# Nanobody variants against a hemerythrin HHE domain protein

The target is a hemerythrin HHE cation binding domain-containing protein from Alphaproteobacteria.

Target sequence: MRGGERLQSGSAWEGGSRPDGGISKIGDACRSCLEQAIRKFETNHGRILTACEELEGLADGLPALPTNGSHLRLARRMGALLRDVHAEEEREILPVFASALGEEAVRDSVATLTEEHRTDEAFADEVCEVLMEWIAGERHHDAATLGYMLRGLFDNLRRHTARERDQLIGPACRRLASG

Starting nanobody, numbered sequentially along the chain: QVQLQESGGGLVQAGGSLRLSCAASGGTFDTLRMAWFRQAPGKAREFAAGISEDDGSTDYEDSVKGRFTISRDNAKNTMYLQMNSLKPEDTAVYYCAAFIKYRDPDTGKYTVKLYWGKGTQVTVSS

Folding the sequences together gives this model.
């Protein structure tokens, strides 16, 4: 009478031969943590990509500025948005991916992505400083220059999120699918 | 201190070609993006072409697409603009621009600033 023992404890582990080296073990708790980390990553990417759309629209409309004040809200919140997203990724998301995919396997990716976080924060600070000057009427840079700065920023941010998807989210999803 | 130095400007007949160079020097830094801007007499400075250090992606203002080619040599910290099929309306001072990343060795913090060259004159005669 083994009916109760045939209940699935999860899809992460099934009986049979084990992979060597322990490299494919993902328990139910580890799977749940990775799935949650993926959702947080994707939520944060959505916030960043929405900001990129706003930056692009602002660049496309120069020298005119939006009449609804969206450019001012963007300039004020961009730095905080990036730092909030990057801090969460570095403290709570990337460590889960490193544990699930293997510390050695992702070391170079994590180091590069973390450096890009600091670079993108610094770039956003410069762009937003110039944007705030522009809004205030202090036109030390012409519209073409500001437009190029805005485009540089959103292009960097889009490329960074694509790299995170390709190097971390993709492999993690494949790992979850294979069990 | 970072300096951007343009060269290669001059006088050329319409239909001719020129190759501009911009060398970045003056310390330890990374260039994130470099671009060529131009300013025609009596007009505002405008973007002409840009290139990203990371993947080498390029962008061009519509009036120069197909005629101008931007490239860079990372080993020399030098950017180039190959200008073909030149027109009198291409007459302008051409400026190199670069986003320069610094890392403060004491704090480890990064800054990014936009730097400009002094410009090089391109004159296209009809």
């Amino acid at each position: 009478m083994r009916g109760g023992e045939r209940l699935q404890s999860g899809s992460a582990w099934e009986g049979g031969s084990r992979p060597d080296g322990g490299i494919s073990k993902i328990g139910d708790a580890c799977r749940s943590c990775l799935e949650q980390a993926i959702r947080k990553f994707e939520t944060n990417h959505g916030r960043i990509l929405t900001a990129c759309e706003e930056l692009e629209g602002l660049a496309d409309g120069l020298p005119a500025l939006p009449t609804n004040g969206s450019h001012l809200r963007l300039a004020r919140r961009m730095g905080a948005l990036l730092r909030d997203v990057h801090a969460e990724e570095e403290r709570e998301i990337l460590p889960v991916f490193a544990s699930a995919l293997g510390e050695e396997a992702v070391r170079d990716s994590v180091a590069t992505l973390t450096e890009e976080h600091r670079t993108d924060e610094a770039f956003a600070d410069e762009v937003c400083e110039v944007l705030m000057e522009w809004i205030a009427g202090e036109r030390h840079h012409d519209a073409a220059t500001l437009g190029y700065m805005l485009r540089g920023l959103f292009d960097n941010l889009r490329r960074h999120t694509a790299r995170e998807r390709d190097q971390l989210i993709g492999p993690a999803c494949r790992r979850l699918a294979s069990g | 201190q970072v300096q951007l130095q343009e060269s290669g400007g001059g006088l050329v007949q319409a239909g001719g070609s020129l190759r501009l160079s911009c060398a970045a020097s003056g310390g330890t830094f990374d260039t994130l993006r470099m671009a060529w801007f131009r300013q025609a007499p009596g007009k505002a400075r405008e973007f002409a072409a840009g290139i990203s250090e990371d993947d080498g992606s390029t962008d061009y203002e519509d009036s120069v697409k197909g005629r101008f080619t931007i490239s860079r040599d990372n080993a020399k910290n030098t950017m180039y603009l190959q200008m073909n099929s030149l027109k009198p309306e291409d007459t302008a001072v051409y400026y190199c621009a670069a986003f320069i990343k610094y890392r403060d060795p004491d704090t480890g913090k990064y800054t990014v600033k936009l730097y400009w060259g002094k410009g090089t004159q391109v004159t296209v005669s009809s």

All structures and substitution effects described here are computational predictions, not measurements.

## L32W/R33K/L114F

L32W/R33K/L114F is predicted to weaken binding sharply. In the starting design, binder R33 in CDR1 lies against target F123 and G152, forms a salt bridge with D155 and hydrogen-bonds to N156, while binder L32 rests on target T119. The variant cannot be placed reliably, so its contacts are unknown. The starting design remains the parent.

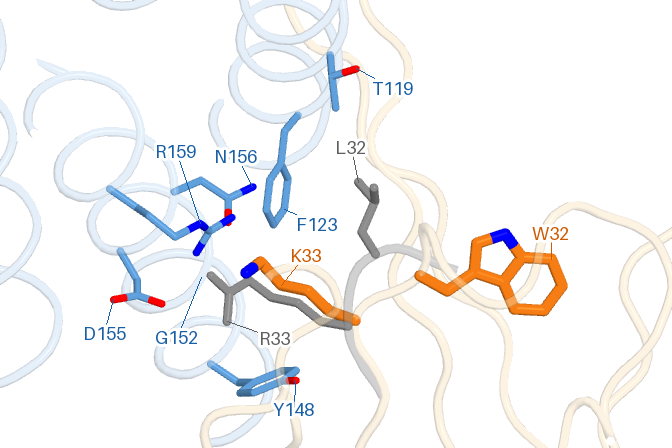
R33K and L32W laid onto the parent's pose near target T119, F123, D155 and N156, with old side chains gray, new ones orange and target residues blue. Here and below, any dashes link polar atoms that lie close in one sampled model; the text follows the consensus of the predictions, so the two can differ.

## R33S/S57R/K101R/T111S

With R33S/S57R/K101R/T111S, predicted binding is improved, and this variant becomes the parent. Binder S33 gives up the arginine's contacts for a hydrogen bond to target Y148. This removes a positive charge near target R159, although binder R57 introduces another, so charge relief is an uncertain explanation. In CDR3, R101 keeps the lysine's interactions with target E115 and T119, and position 111 stays peripheral.

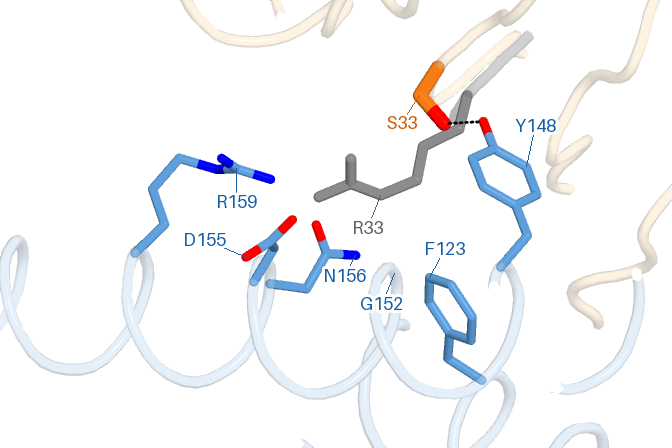
R33S among target F123, Y148, D155, N156 and R159.

## D54E/F99L

D54E/F99L scores above the parent and is carried forward. In CDR2, D54 pairs with both target R159 and R163. The longer E54 keeps the R163 salt bridge and lies along R159, which now pairs with binder D55. In CDR3, L99 retains the phenylalanine's packing against target F123 and Y148 but loses M149 and G152. Engaging both arginines with separate carboxylates may help, though neither substitution is tested alone.

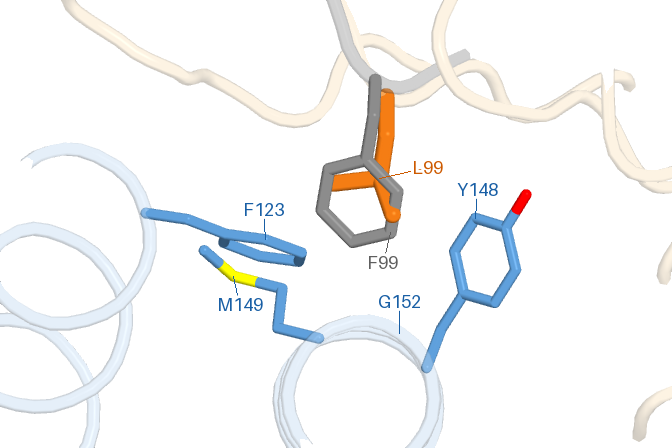
F99L beside target F123, Y148, M149 and G152.

## E54K/R101T/L114Q

The predicted effect of E54K/R101T/L114Q is strongly negative. No dependable complex emerges, so any explanation rests on the parent's contacts. Binder K54 would put a positive charge beside target R159 and R163, T101 cannot form the salt bridge to target E115, and Q114 would bring a polar amide where leucine meets target T145, Y148 and M149.

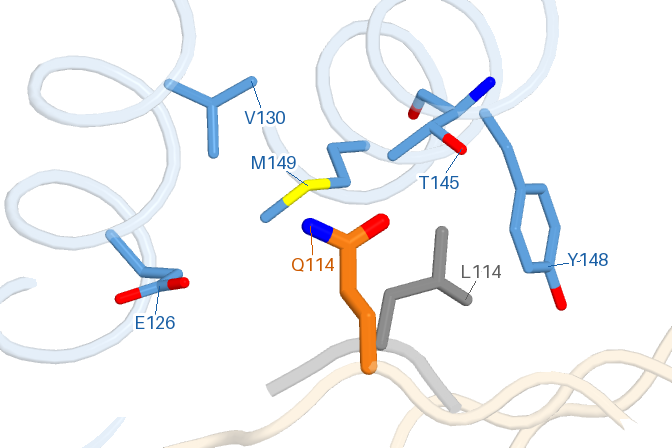
L114Q superimposed on the parent's pose, with target E126, T145, Y148 and M149.

## D55P/L114N

D55P/L114N is expected to hurt considerably. Binder P55 loses the aspartate's salt bridge and only grazes target R159. Binder N114 still touches target Y148 but no longer reaches T145 or M149, and the salt bridge from binder R101 to target E115 also disappears. Lost charge pairing and reduced nonpolar contact could both contribute.

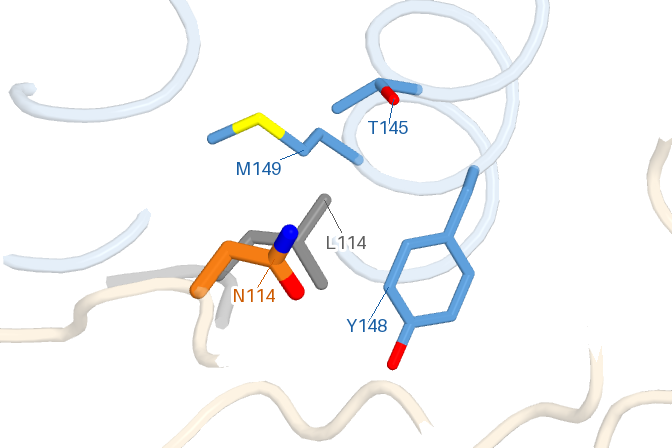
L114N next to target T145, Y148 and M149.

## R101G/Y110I/L114G

R101G/Y110I/L114G scores far below the parent, and its binding geometry is unresolved. In the parent, binder R101 and Y110 both engage target E115, through a salt bridge and a hydrogen bond respectively, and Y110 also leans on target R118. Neither glycine nor isoleucine has a side chain able to make those polar bonds, and G114 removes a nonpolar contact surface as well.

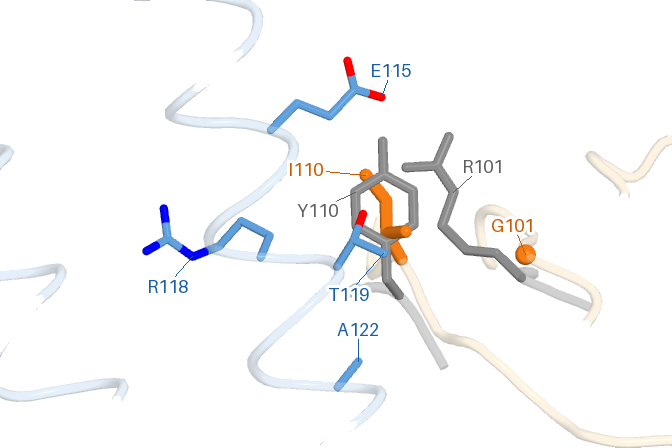
Y110I and R101G overlaid on the parent's pose near target E115, R118 and T119.

## L32N/S33T/S52F/D55L

Predicted binding is greatly reduced by L32N/S33T/S52F/D55L. Binder F52 gains contact with target G152 and D155, and T33 sits against target Y148 with a backbone hydrogen bond, while position 32 stays marginal. Binder L55 touches target R159 but cannot pair with its charge. The added packing apparently does not make up for what is lost around that arginine, including its contact with binder E54.

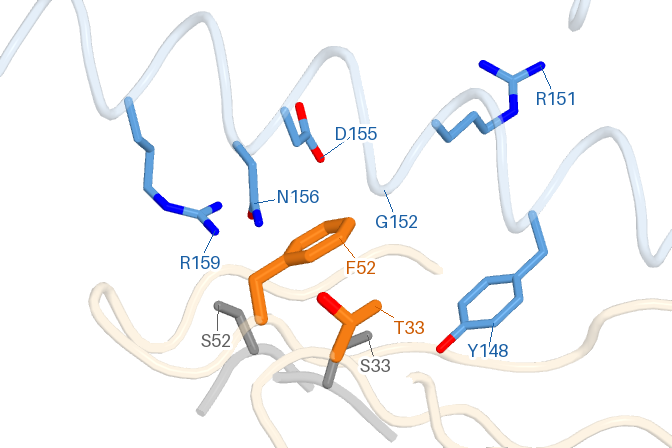
S52F and S33T with target Y148, G152, D155 and R159.

## S33I/S52Y/E54K/A97L

S33I/S52Y/E54K/A97L is predicted to weaken binding substantially. Binder K54 finds a salt bridge with target E116 but abandons R159 and R163. Binder I33 trades the hydrogen bond to target Y148 for packing, and Y52 also settles against that ring, while binder positions 97, 99 and 114 lose their packing on it. The charge reversal, the rearrangement around Y148, or both may be responsible.

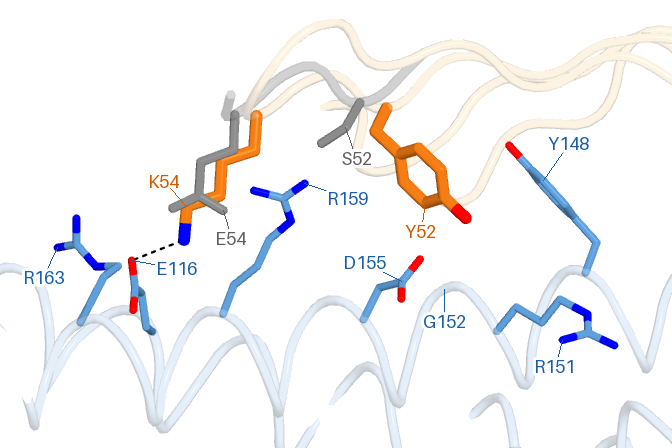
E54K and S52Y among target E116, Y148, G152, R159 and R163.

## R101G/V112A

R101G/V112A has a large negative predicted effect. Binder G101 makes no stable contact where arginine holds target E115 and T119. Binder A112 keeps the valine's contact with target A122 but falls short of F123. Both substitutions remove side-chain atoms from the same target helix, which plausibly loosens the grip of CDR3.

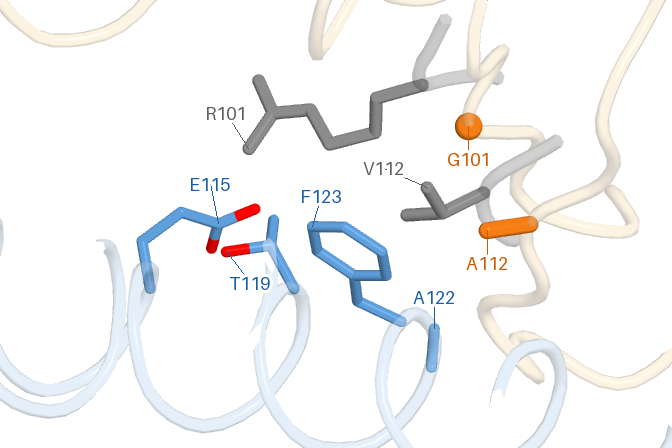
V112A and R101G facing target E115, T119, A122 and F123.

## D30R/S52N/Y102T

D30R/S52N/Y102T is predicted to strengthen binding and becomes the parent. Direct contacts do little to explain this: binder R30 only brushes target E115, N52 skims target N156 and R159, and position 102 has no stable contact before or after. The gain may be indirect, since binder F47, L99 and K113 pick up packing against target Y148, M149 and E126 respectively, although some other contacts lapse.

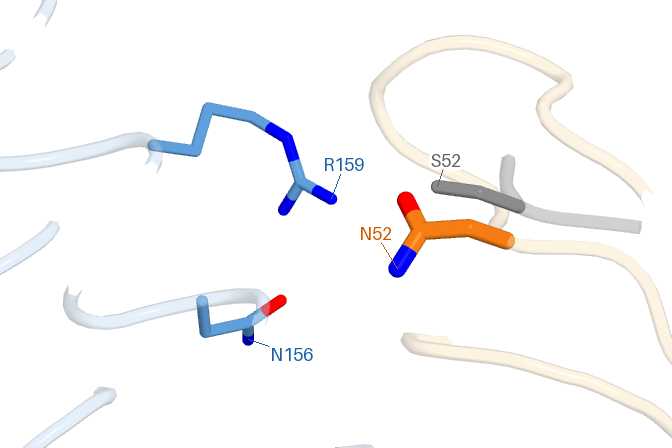
S52N near target N156 and R159.

## N52T/D55Q/L99W/Y110W

N52T/D55Q/L99W/Y110W falls far below the new parent in predicted binding. Binder W99 keeps the leucine's partners and adds target E126, and T52 meets target D155. However, Q55 loses the salt bridge to target R159, and W110 loses both the hydrogen bond to target E115 and the contact with R118. Extra bulk seems a poor exchange for these polar interactions.

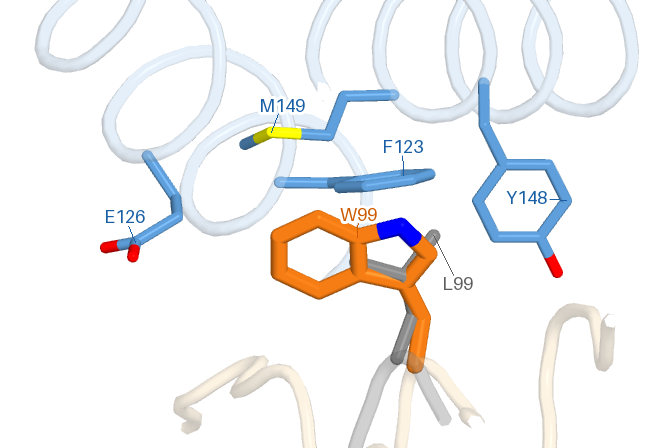
L99W with target F123, E126, Y148 and M149.

## L99E/L114Y

L99E/L114Y is expected to hurt binding badly, and yields no trustworthy pose. In the parent, both binder leucines lie against target Y148 and M149, with L99 also touching F123. Burying a carboxylate in this largely nonpolar patch would probably be costly, and tyrosine at 114 might crowd it.

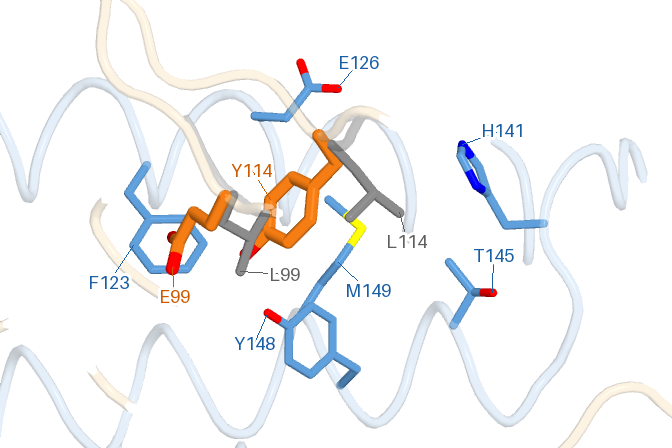
L114Y and L99E placed on the parent's pose beside target F123, E126, Y148 and M149.

## L32I/L99I/L114R

L32I/L99I/L114R scores below the parent. Binder I99 keeps the same partners as leucine, while I32 holds target F123 but loses T119. Binder R114 leaves target Y148, gaining a salt bridge to E126, a hydrogen bond to H141 and contact with T145. These may explain why the drop is smaller than in the earlier variants that replace L114, but the accompanying substitutions differ too.

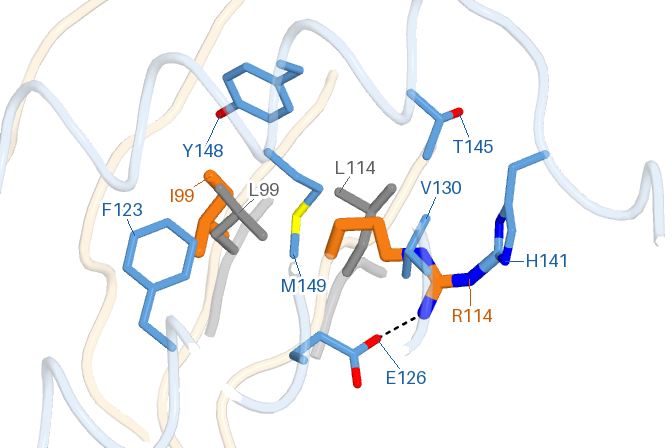
L114R and L99I among target F123, E126, H141, Y148 and M149.

## E54Y/V112L

For E54Y/V112L, predicted binding is markedly reduced. Binder Y54 still lies along target R159 but forfeits the salt bridge to R163. The larger L112 shifts from target A122 to T119 while keeping F123, and binder L32 loses its own contact with T119. Either the missing charge or the altered fit could account for the result.

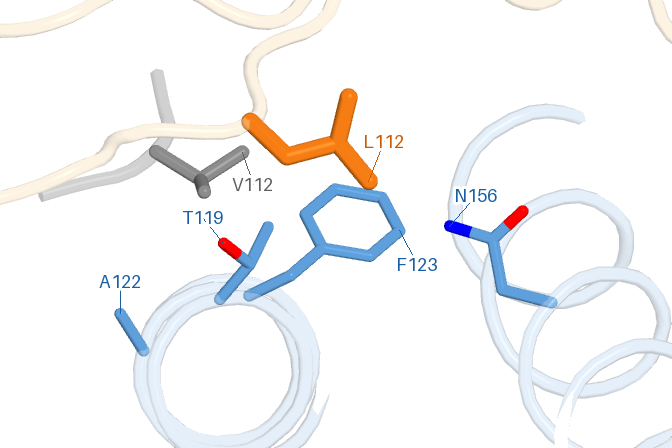
V112L beside target T119, A122 and F123.

## L32Y/S33Y/E54H/D55L

L32Y/S33Y/E54H/D55L is predicted to weaken binding severely. Binder Y33 spreads over target Y148, R151 and G152, while Y32 keeps target T119 but loses F123. Binder H54 and L55 both touch target R159, yet the salt bridges to R159 and R163 are gone. This again suggests that the arginines need acidic partners and that contact alone is insufficient.

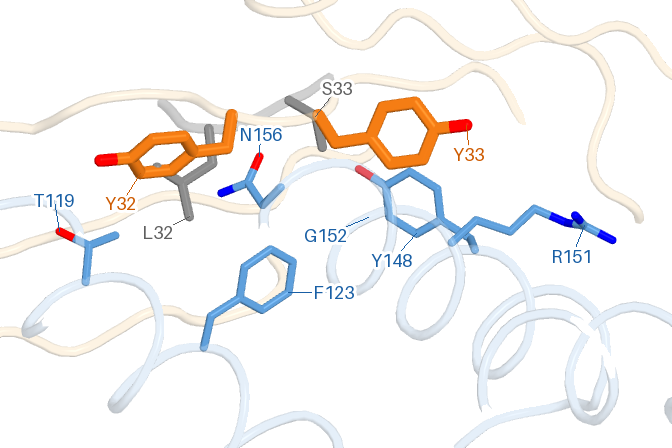
S33Y and L32Y with target T119, F123, Y148, R151 and G152.

## M34F/L99Y

The predicted effect of M34F/L99Y is negative, so the parent is retained. Binder Y99 contacts target F123, Y148 and M149 just as leucine does, and position 34 hardly reaches the target in either form. Apart from lost packing between binder K113 and target E126, the contacts offer no clear explanation.

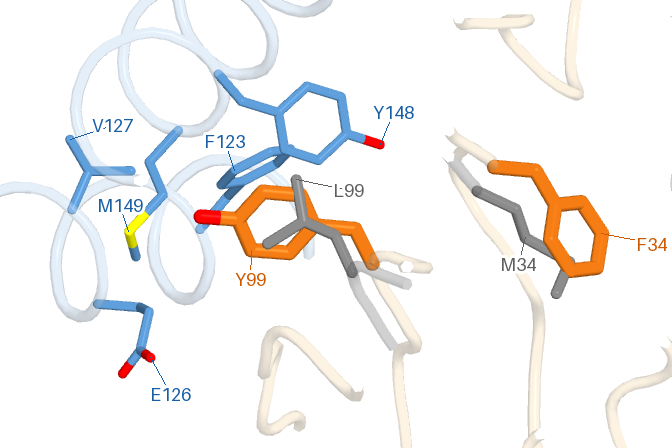
L99Y and M34F near target F123, E126, Y148 and M149.

## Final design: D30R/R33S/S52N/D54E/S57R/F99L/K101R/Y102T/T111S

The best design combines R33S/S57R/K101R/T111S, D54E/F99L and D30R/S52N/Y102T. Its predicted binding is far better than that of the starting nanobody, and its interface is modelled with confidence.

Final sequence: QVQLQESGGGLVQAGGSLRLSCAASGGTFRTLSMAWFRQAPGKAREFAAGINEEDGRTDYEDSVKGRFTISRDNAKNTMYLQMNSLKPEDTAVYYCAALIRTRDPDTGKYSVKLYWGKGTQVTVSS

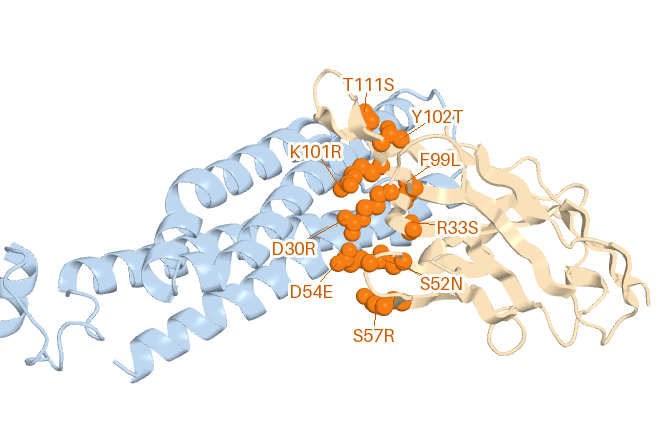
The final complex, with the target pale blue, the binder pale orange and side chains that differ from the start as orange spheres.

The predictions favor a nonpolar center flanked by matched charges. Binder L99 and L114 cover the target patch of F123, Y148 and M149, supported by A35 and framework F37, F47 and W116 along target A144 to Y148. Binder L32 and V112 extend the packing to target T119 and A122. Medium aliphatic side chains fare best at 32, 99, 112 and 114, along with a small serine at 33 that hydrogen-bonds to target Y148.

Around this center, the favored pattern has acids at binder 54 and 55 for target R163 and R159, basic residues at 101 and 113 for target E115 and E126, and a tyrosine at 110 that both hydrogen-bonds to target E115 and rests against R118.

The predictions argue against neutralizing or reversing the CDR2 acids, shortening R101, putting charge or large rings at 99, and replacing L114 with small or polar residues. Added bulk does not rescue any variant that gives up a CDR2 salt bridge. Because every variant carries several substitutions, these preferences are inferred from recurring patterns rather than isolated effects.